Scientist: This site on the antibiotic biosynthesis monooxygenase from Variovorax mixes greasy phenylalanine, methionine and alanine side chains with glutamines, arginines and a lysine. How does a nanobody cover the nonpolar surface while satisfying the polar groups around it?

The target sequence: MIIVTGHAIAREGADEAMQKLAVEHVLRSRAEPGCVSHEVCRDVQQPQRFVFVERWRDMAALQAHFQVEASRQFAKSMAQLSDGRPEMAIYQAEAVKLA

The starting nanobody: EVQLVESGGGLVQAGDSLRLSCTASGRTISRYAVAWFRQAPGKEREFVSVIYRLLISTDYADSVRGRFSISADSAKNTVYLQMNSLKPEDTAVYYCAVDLDENWFPGLPERGDYHWGQGTQVTVSS

Predicted structure:
């Protein structure tokens, strides 16, 4: 399983635009083959900070996601609305099972 | 530490093609963003193309889209820039750059924290 985490800090006055784009991106991404989950949240202690948590079946599914034109445009729009550089990290992960 | 060596530059005529190579040593670059930039005399360095190796995703500046193609060969630790239908306006020093930041975002490649190569000259005569 592939886990993606990301965050972006909205510039002053940009948080409503960022929220709209983020929700549209999440809903579109959830319909893609191999998307297990895709969520966006606002940090309750830092409301301008948007946090993404994504689960993808495998790396091929994530790679296909980044080739979708709407996803590419989302990345550019998010960067333009952000204070500073958005960040993204990709992890290969395995669920821990308890006996 | 990563070291980048560009090659394949030269003098060509308008309409010709060239292929630039960027070979890395000191570190495997197959998981990082690798970009080409160029700088013409008296101008600021400008973005040309980027490949996000882990994501198998590419992007291009509008001025080269459809003419230039970026690709990679993991076995050779090398990234290529195929430049077709060259114009005099493409004359510049071309730089290869790698962003080793594992917390990167593919939205604005101009804002990458890059390690730079030495550059290779491309001259296109009319």
């Amino acid at each position: 399983m592939i886990i993606v985490t990301g965050h972006a800090i909205a510039r002053e006055g940009a948080d409503e635009a960022m929220q709209k784009l983020a929700v549209e991106h999440v809903l579109r991404s959830r319909a893609e083959p191999g998307c297990v989950s895709h969520e966006v949240c606002r940090d309750v202690q830092q409301p301008q900070r948007f946090v993404f948590v994504e689960r993808w079946r495998d790396m091929a599914a994530l790679q296909a996601h980044f080739q979708v034109e709407a996803s590419r445009q989302f990345a550019k729009s998010m960067a333009q609305l952000s204070d500073g550089r958005p960040e993204m990290a990709i992890y290969q992960a395995e669920a821990v099972k308890l006996a | 530490e990563v070291q980048l060596v560009e090659s394949g530059g030269g003098l060509v005529q308008a309409g010709d093609s060239l292929r630039l190579s960027c070979t890395a040593s000191g570190r495997t670059i197959s998981r990082y963003a690798v970009a080409w930039f160029r700088q013409a005399p008296g101008k600021e360095r400008e973005f040309v193309s980027v490949i996000y190796r882990l994501l198998i995703s590419t992007d291009y500046a509008d001025s080269v889209r459809g003419r230039f193609s970026i690709s990679a060969d993991s076995a050779k630790n090398t990234v290529y820039l195929q430049m077709n239908s060259l114009k005099p306006e493409d004359t510049a020093v071309y730089y290869c750059a790698v962003d080793l930041d594992e917390n990167w975002f593919p939205g604005l490649p101009e804002r990458g924290d890059y390690h730079w190569g030495q550059g290779t000259q491309v001259t296109v005569s009319s």

Colleague: The structures and binding effects here are all computed predictions, with no experimental measurement behind them. Numbering runs sequentially along each chain, not by an antibody scheme.

At the start, the binder's CDR2 loop lies along the target's helical Gln63, Phe66 and Gln67, and its Asp59 pairs with target Lys76. CDR3 reaches from the target's helical Ala75 and Ala79 to the loop at Arg85 and Pro86 and the strand at Met88.

Scientist: What happens with glutamate 102 to tryptophan, in CDR3?

Colleague: Predicted affinity is about the same, so the starting design remains the incumbent, our best so far. The glutamate only grazes target Met88 and Ala89, whereas the indole rests against Met88. Neighboring binder residues gain contacts, but binder Asp99 loses its salt bridge to target Arg85, so the effects may cancel.

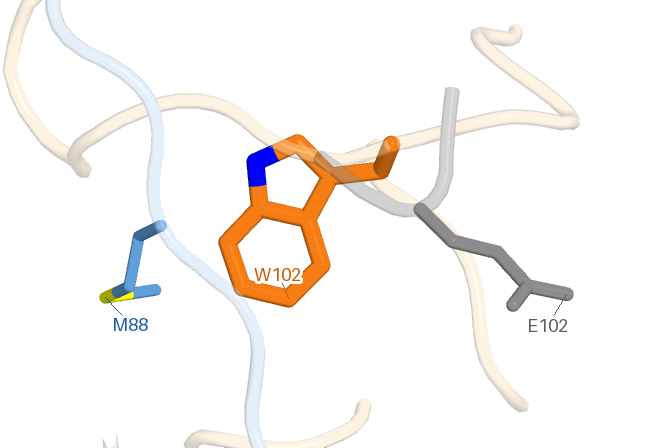
Glutamate 102 to tryptophan beside target Met88, with the old side chain gray, the new one orange and the target blue. Only one of the repeated predictions is pictured each time, with dashes for its possible hydrogen bonds; only those that persist from model to model count as bonds in the text.

Scientist: And reversing a CDR3 charge, with aspartate 101 to lysine?

Colleague: The mutant is about as likely to bind, by the model, and the incumbent stays. Either side chain only brushes target Arg85, which may be why the charge matters little. Elsewhere, binder Thr58 loses its backbone hydrogen bond to target Arg72.

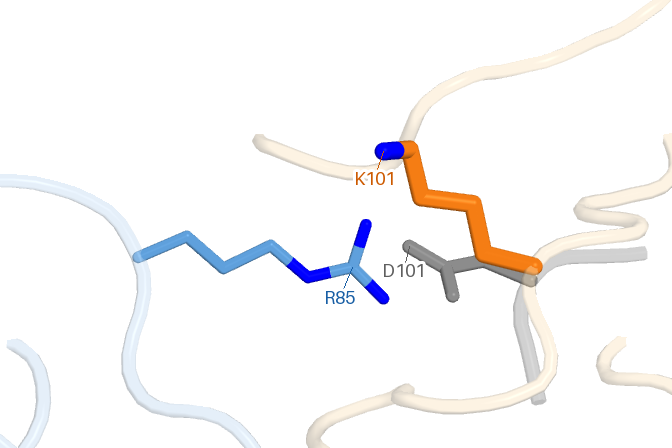
Aspartate 101 to lysine, with target Arg85.

Scientist: What about isoleucine 56 to lysine and serine 57 to isoleucine in CDR2, with proline 106 to isoleucine in CDR3?

Colleague: This mutant is predicted to bind more tightly and becomes the incumbent. Lys56 preserves the contact with target Gln63 and the backbone hydrogen bond to Gln67. Position 57 trades a hydrogen bond to target Arg72 for nonpolar contact with Phe66, while Ile106 keeps proline's contact with that ring and adds target Ala75. Better burial of Phe66 is a plausible reason, though no single mutation can take the credit.

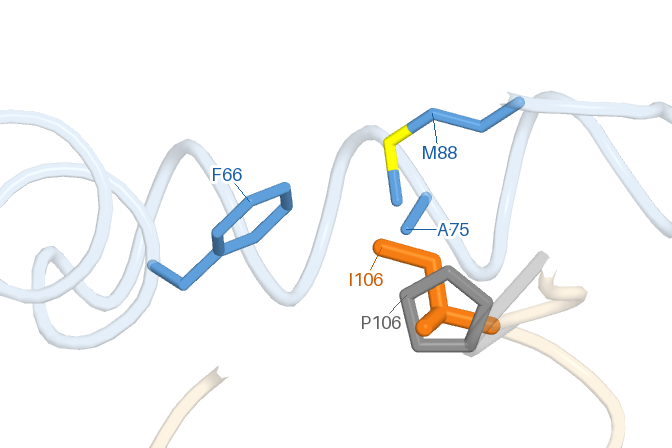
Proline 106 to isoleucine, with target Phe66, Ala75 and Met88.

Scientist: How about phenylalanine 105 to asparagine, isoleucine 106 to valine and aspartate 113 to tryptophan, all in CDR3?

Colleague: Predicted affinity decreases, so these are dropped. Phe105 lies against target Ala79, Arg85 and Pro86, but asparagine retains only Arg85. The shorter Val106 loses its hold on target Phe66 and Ala75. Trp113 leans on Arg85, which the aspartate hardly reaches, but that apparently cannot replace the lost nonpolar contact.

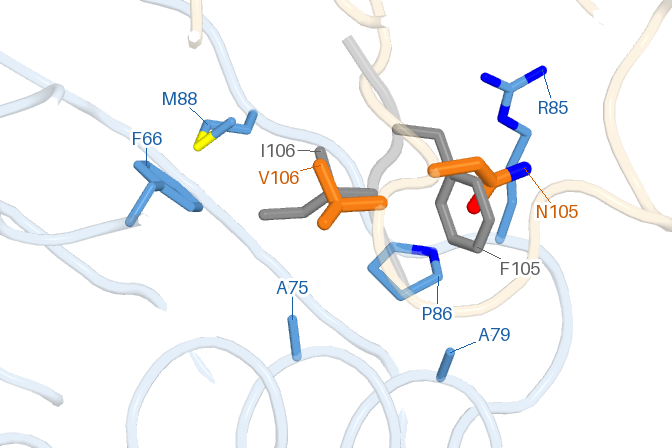
Phenylalanine 105 to asparagine and isoleucine 106 to valine, with target Phe66, Ala75, Ala79, Arg85 and Pro86.

Scientist: And aspartate 99 to histidine, phenylalanine 105 to histidine and glycine 107 to asparagine, in the same loop?

Colleague: The mutant is far less likely to bind, by the model, and is set aside. It cannot be placed reliably, so its contacts are unknown. The mutations remove the acid that pairs with target Arg85, make the ring at 105 smaller and more polar, and add a side chain where glycine skims target Ala75, Lys76 and Ala79. Any of these could contribute.

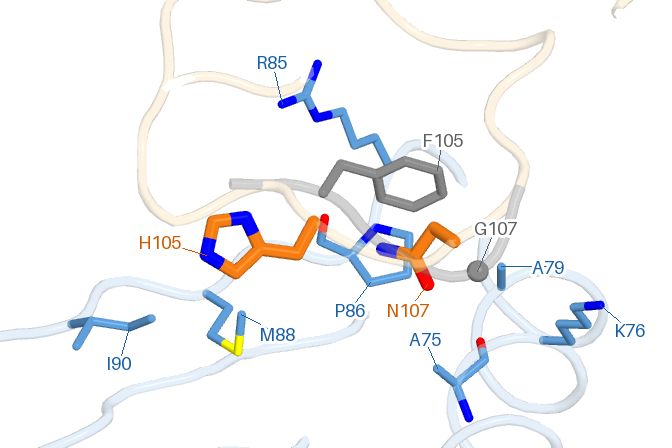
Phenylalanine 105 to histidine and glycine 107 to asparagine, laid onto the earlier design's pose, with target Ala75, Lys76, Ala79, Arg85 and Pro86.

Scientist: What comes of tyrosine 52 to glutamine in CDR2, with asparagine 103 to serine and isoleucine 106 to proline in CDR3?

Colleague: Predicted affinity increases, and all three enter the incumbent. Neither residue at 52 has a lasting target contact. Ser103 keeps the backbone hydrogen bond to target Arg85 but gives up asparagine's contacts with Glu87. The restored Pro106 meets target Met88 instead of Phe66 and Ala75. Binder Leu54 also loses contact with target Met59, and the salt bridge from binder Asp99 goes. These contacts do not explain the gain.

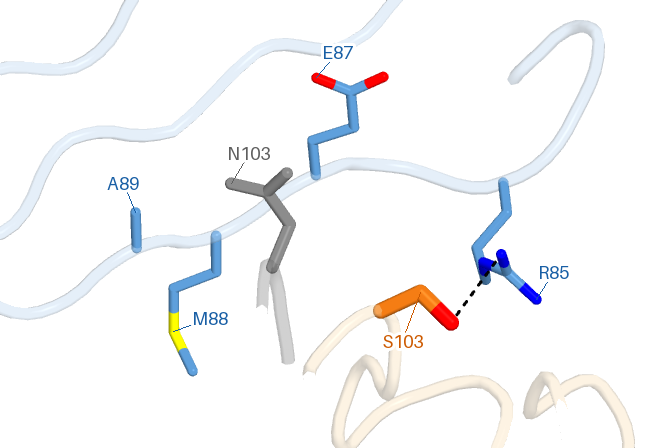
Asparagine 103 to serine, with target Arg85, Glu87, Met88 and Ala89.

Scientist: Suppose CDR3 takes glutamate 102 to lysine, phenylalanine 105 to arginine and arginine 111 to lysine?

Colleague: By the model, binding is much less likely, and the incumbent stands. No dependable bound structure emerges. In the incumbent, Glu102 has no settled contact, Arg111 makes a backbone hydrogen bond to target Arg85, and Phe105 covers target Ala75, Ala79, Arg85 and Pro86. A charge on that largely nonpolar patch is probably costly, and a more positive loop may repel the target's basic residues.

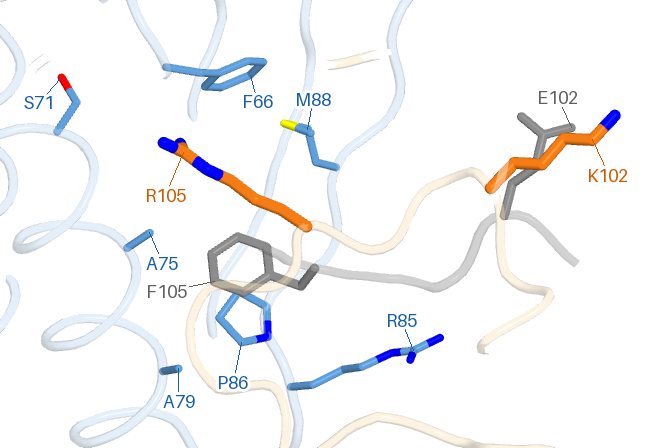
Phenylalanine 105 to arginine and glutamate 102 to lysine, with target Phe66, Ala75, Ala79, Arg85, Pro86 and Met88.

Scientist: What does isoleucine 57 to glutamine do alone?

Colleague: It is predicted to bind much more weakly and is not kept. Glutamine still touches target Phe66 and adds hydrogen bonds to that residue's backbone and to target Arg72. On paper that looks richer, but an amide must shed water to enter an interface, and the new bonds may not repay that cost. Isoleucine covers the ring without such a penalty.

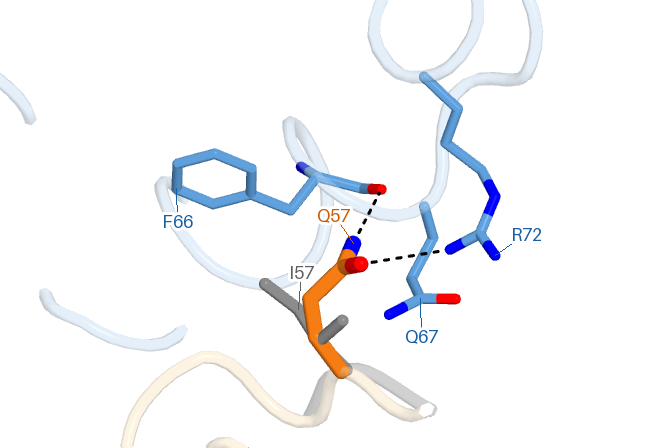
Isoleucine 57 to glutamine, with target Phe66, Gln67 and Arg72.

Scientist: And glutamate 102 to isoleucine?

Colleague: Predicted affinity decreases sharply, so glutamate stays. It has no stable contact itself, and isoleucine merely grazes target Met88. However, binder Phe105 loses target Arg85 and Pro86, and binder Ser103 loses its backbone bond to Arg85, which now pairs with binder Asp99 and Asp101. Since tryptophan is tolerated here in the starting design, the cause may be a beta-branched side chain reshaping the loop, more than the lost charge.

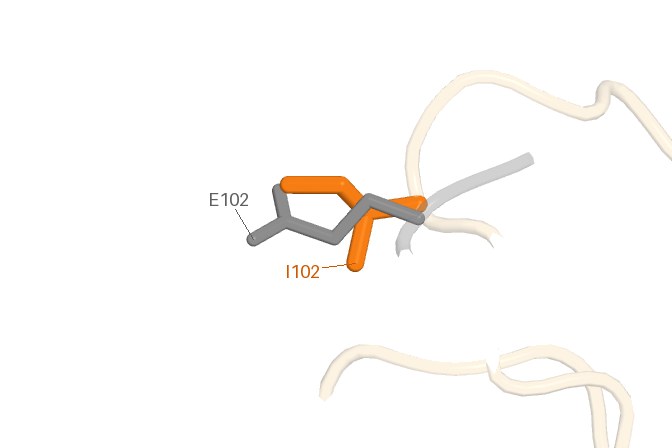
Glutamate 102 to isoleucine, with no target residue close enough to draw.

Scientist: What about arginine 53 to glutamine, in CDR2?

Colleague: This mutant is predicted to bind more tightly and takes over as incumbent. Neither side chain makes a persistent contact with the target, so contacts offer no explanation. Removing a positive charge might ease long-range repulsion from the site's basic residues, or it might help the loop settle.

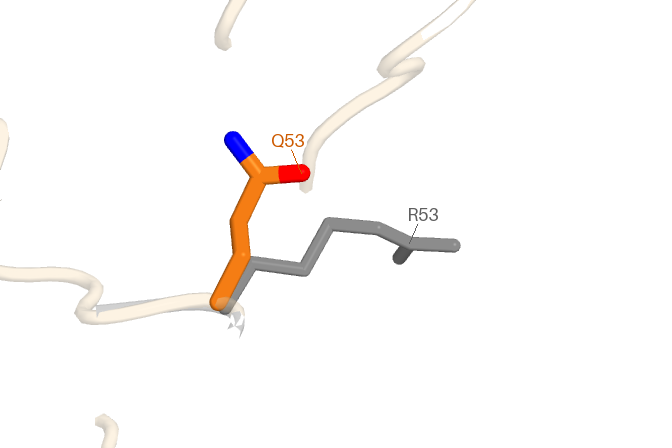
Arginine 53 to glutamine, with no target residue near enough to show.

Scientist: How do leucine 55 to isoleucine and isoleucine 57 to valine in CDR2 fare alongside proline 106 to methionine?

Colleague: Predicted affinity decreases greatly, and none is retained. Both CDR2 positions still meet target Phe66, but Ile55 misses target Ile90, which leucine reaches. Met106 loses proline's contact with target Met88, and binder Ser103 and Phe105 let go of target Arg85. All the replacements are nonpolar, which suggests that shape matters as well as greasiness.

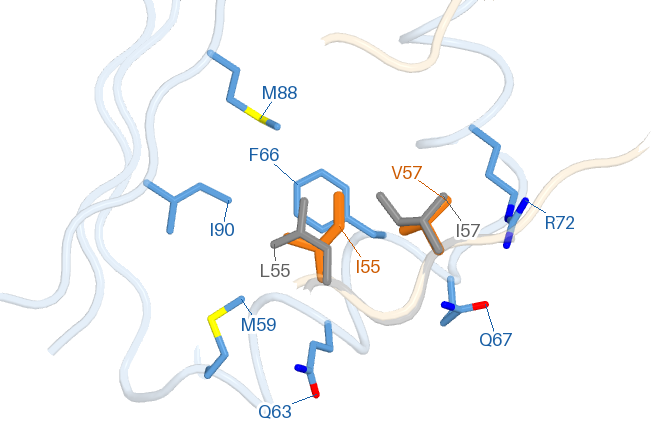
Leucine 55 to isoleucine and isoleucine 57 to valine, with target Met59, Gln63, Phe66, Met88 and Ile90.

Scientist: And glycine 112 to phenylalanine, in CDR3?

Colleague: The mutant is predicted to bind more weakly, so glycine remains. The new ring lies against target Arg85, which glycine scarcely reaches, and binder Asp99 and Asp101 form salt bridges to it. In exchange, binder Ser103 and Phe105 lose that arginine. The new contacts seem to displace a more favorable arrangement.

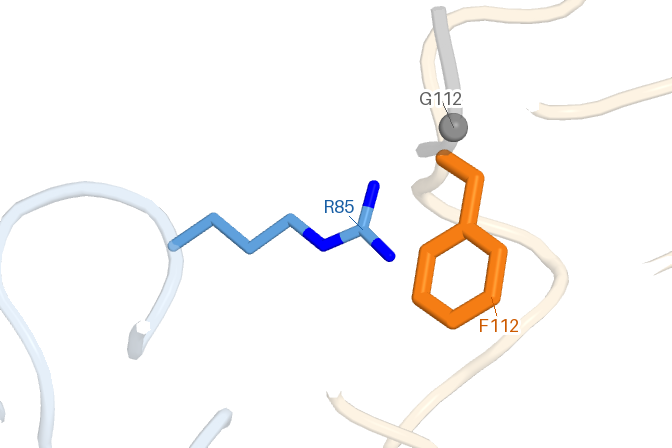
Glycine 112 to phenylalanine, with target Arg85.

Scientist: What of phenylalanine 105 to tryptophan, leucine 108 to isoleucine and aspartate 113 to glutamine, in CDR3?

Colleague: Predicted affinity is essentially unchanged, and so is the incumbent. Trp105 keeps target Ala75 and Pro86, exchanges Ala79 and Arg85 for Phe74, Met78, Glu87 and Met88, and hydrogen-bonds to the Ala75 backbone. Ile108 retains target Ala79 and adds Arg85, while position 113 stays peripheral. A larger aromatic seems to fit, though its gains may be offset as binder Ser103 loses a hydrogen bond and binder Pro106 shifts from target Met88 to Ala75.

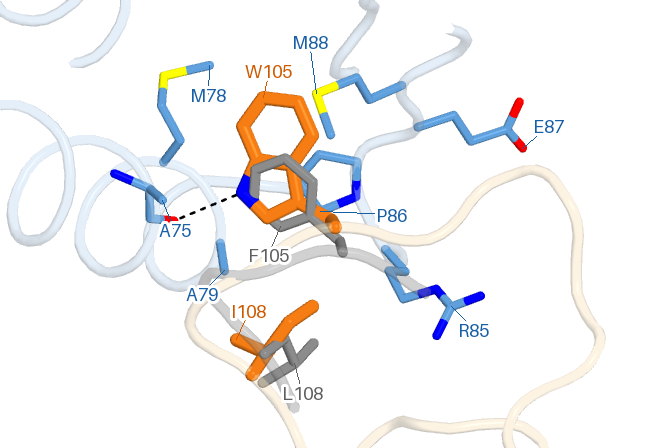
Phenylalanine 105 to tryptophan and leucine 108 to isoleucine, with target Ala75, Met78, Ala79, Arg85, Pro86 and Met88.

Scientist: And phenylalanine 105 to isoleucine, glycine 107 to phenylalanine and aspartate 113 to asparagine?

Colleague: That combination is less likely to bind, by the model, and is dropped. Ile105 touches target Met88 instead of phenylalanine's patch. Phe107 settles against target Phe66, Ala75 and Lys76, where glycine offers little, and Asn113 stays marginal. Binder Ser103 swaps its bonds to target Arg85 for a backbone bond to Met88. A ring at 107 apparently does not substitute for one at 105.

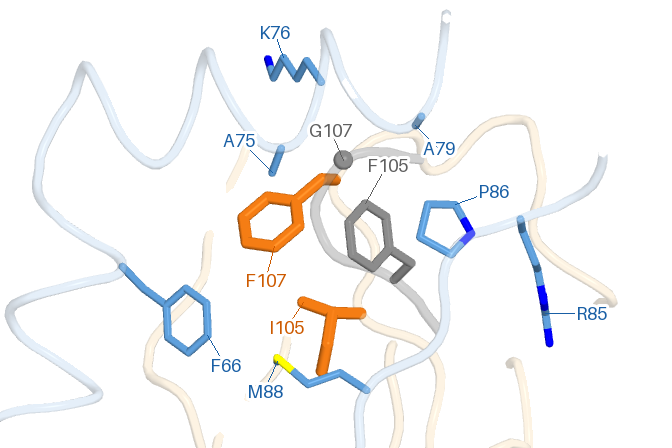
Phenylalanine 105 to isoleucine and glycine 107 to phenylalanine, with target Phe66, Ala75, Lys76, Arg85 and Met88.

Scientist: What follows from aspartate 59 to glutamate in CDR2, with proline 106 to serine and aspartate 113 to glycine?

Colleague: Predicted affinity decreases steeply, and the incumbent holds. The longer Glu59 keeps the salt bridge to target Lys76 and adds one to Arg72. But Ser106 leaves target Met88 and only skims Ala79, while binder Ser103 and Phe105 lose target Arg85. Position 113 hardly engages either way. Removing a proline and adding a glycine may loosen CDR3, although the mutations cannot be judged separately.

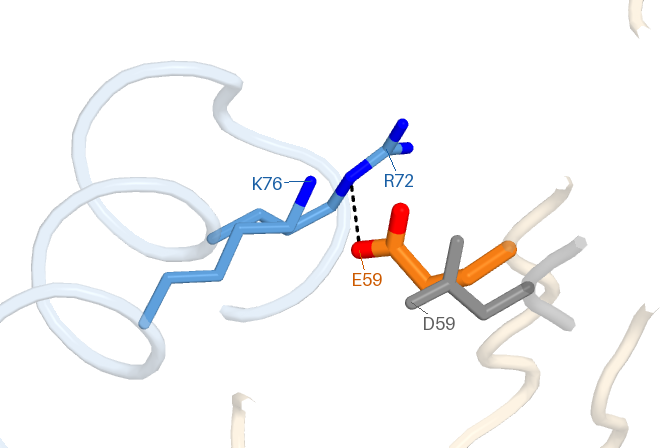
Aspartate 59 to glutamate, with target Arg72 and Lys76.

Scientist: What about serine 103 to asparagine, the starting residue?

Colleague: It is predicted to bind about as tightly, so serine stays. Asparagine preserves the backbone hydrogen bond to target Arg85, though serine's additional bond and binder Phe105's contact with that arginine disappear. Those seem dispensable here, and serine alone probably does not account for the earlier gain.

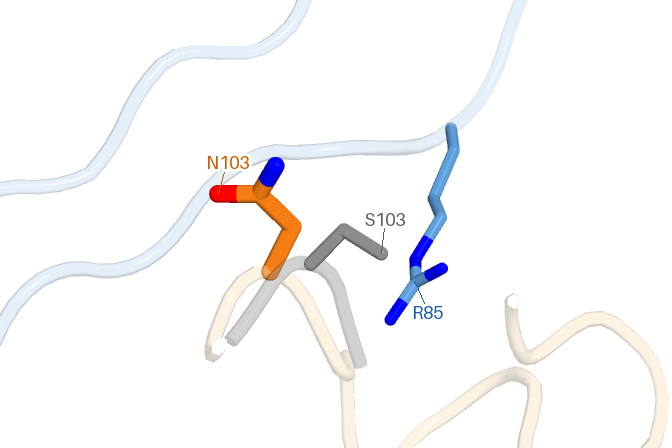
Serine 103 to asparagine, with target Arg85.

Scientist: And isoleucine 57 to proline?

Colleague: The mutant is predicted to bind far more weakly, and isoleucine is kept. Proline loses target Phe66 and only brushes Gln67. Over in CDR3, Ser103 and Phe105 also disengage from target Arg85. Besides uncovering the ring, proline's constrained backbone may distort CDR2 and shift how the nanobody sits.

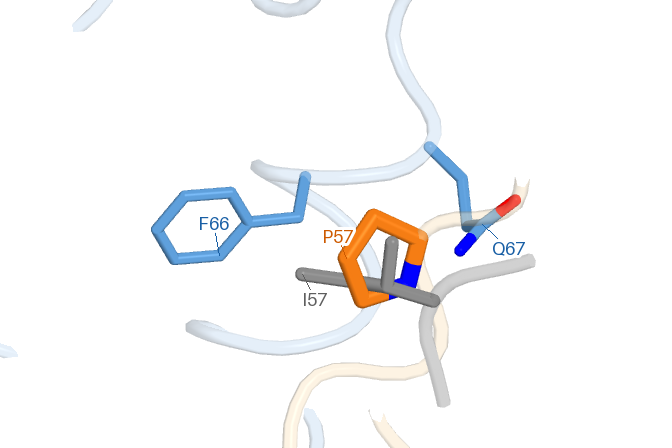
Isoleucine 57 to proline, with target Phe66 and Gln67.

Scientist: Which design comes out best overall?

Colleague: The incumbent carrying tyrosine 52 to glutamine, arginine 53 to glutamine, isoleucine 56 to lysine, serine 57 to isoleucine and asparagine 103 to serine, with proline back at 106. It is predicted to bind much more tightly than the start, though confidence in its modelled interface is moderate.

Its sequence: EVQLVESGGGLVQAGDSLRLSCTASGRTISRYAVAWFRQAPGKEREFVSVIQQLLKITDYADSVRGRFSISADSAKNTVYLQMNSLKPEDTAVYYCAVDLDESWFPGLPERGDYHWGQGTQVTVSS

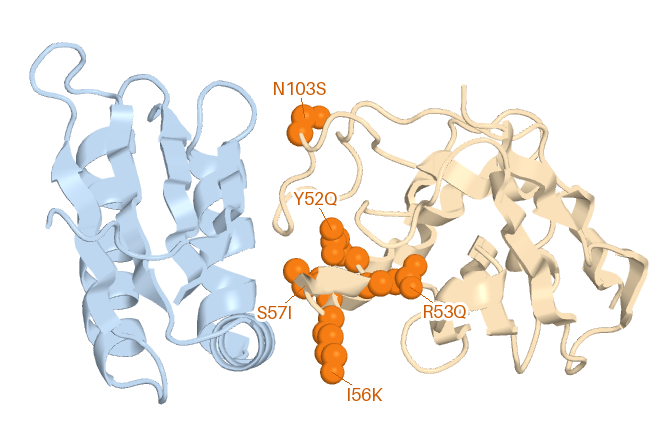
The whole final complex, with the target pale blue, the binder pale orange and the side chains that differ from the start as orange spheres.

Scientist: So what does this target want from a binder?

Colleague: The predictions favor well-fitted nonpolar side chains on both loops. In CDR2, Ile57 and Leu55 cover target Phe66, with the evidence clearest for isoleucine at 57. Around them, binder residues 54, 56 and 58 make backbone hydrogen bonds, Asp59 pairs with target Lys76, and neutral glutamine is preferred to arginine at binder position 53.

In CDR3, they favor a large aromatic at 105 over target Ala75 and Pro86, proline at 106 against target Met88, an aliphatic residue at 108 on target Ala79, and a backbone hydrogen bond from 103 to target Arg85. Much of that rests on combined mutations.

They disfavor glutamine or proline at binder position 57, isoleucine at 102, phenylalanine at 112, and combinations putting a polar or charged residue at 105. Extra salt bridges to target Arg85 repeatedly accompany weaker predicted binding, so they appear a poor trade for the loop's existing fit.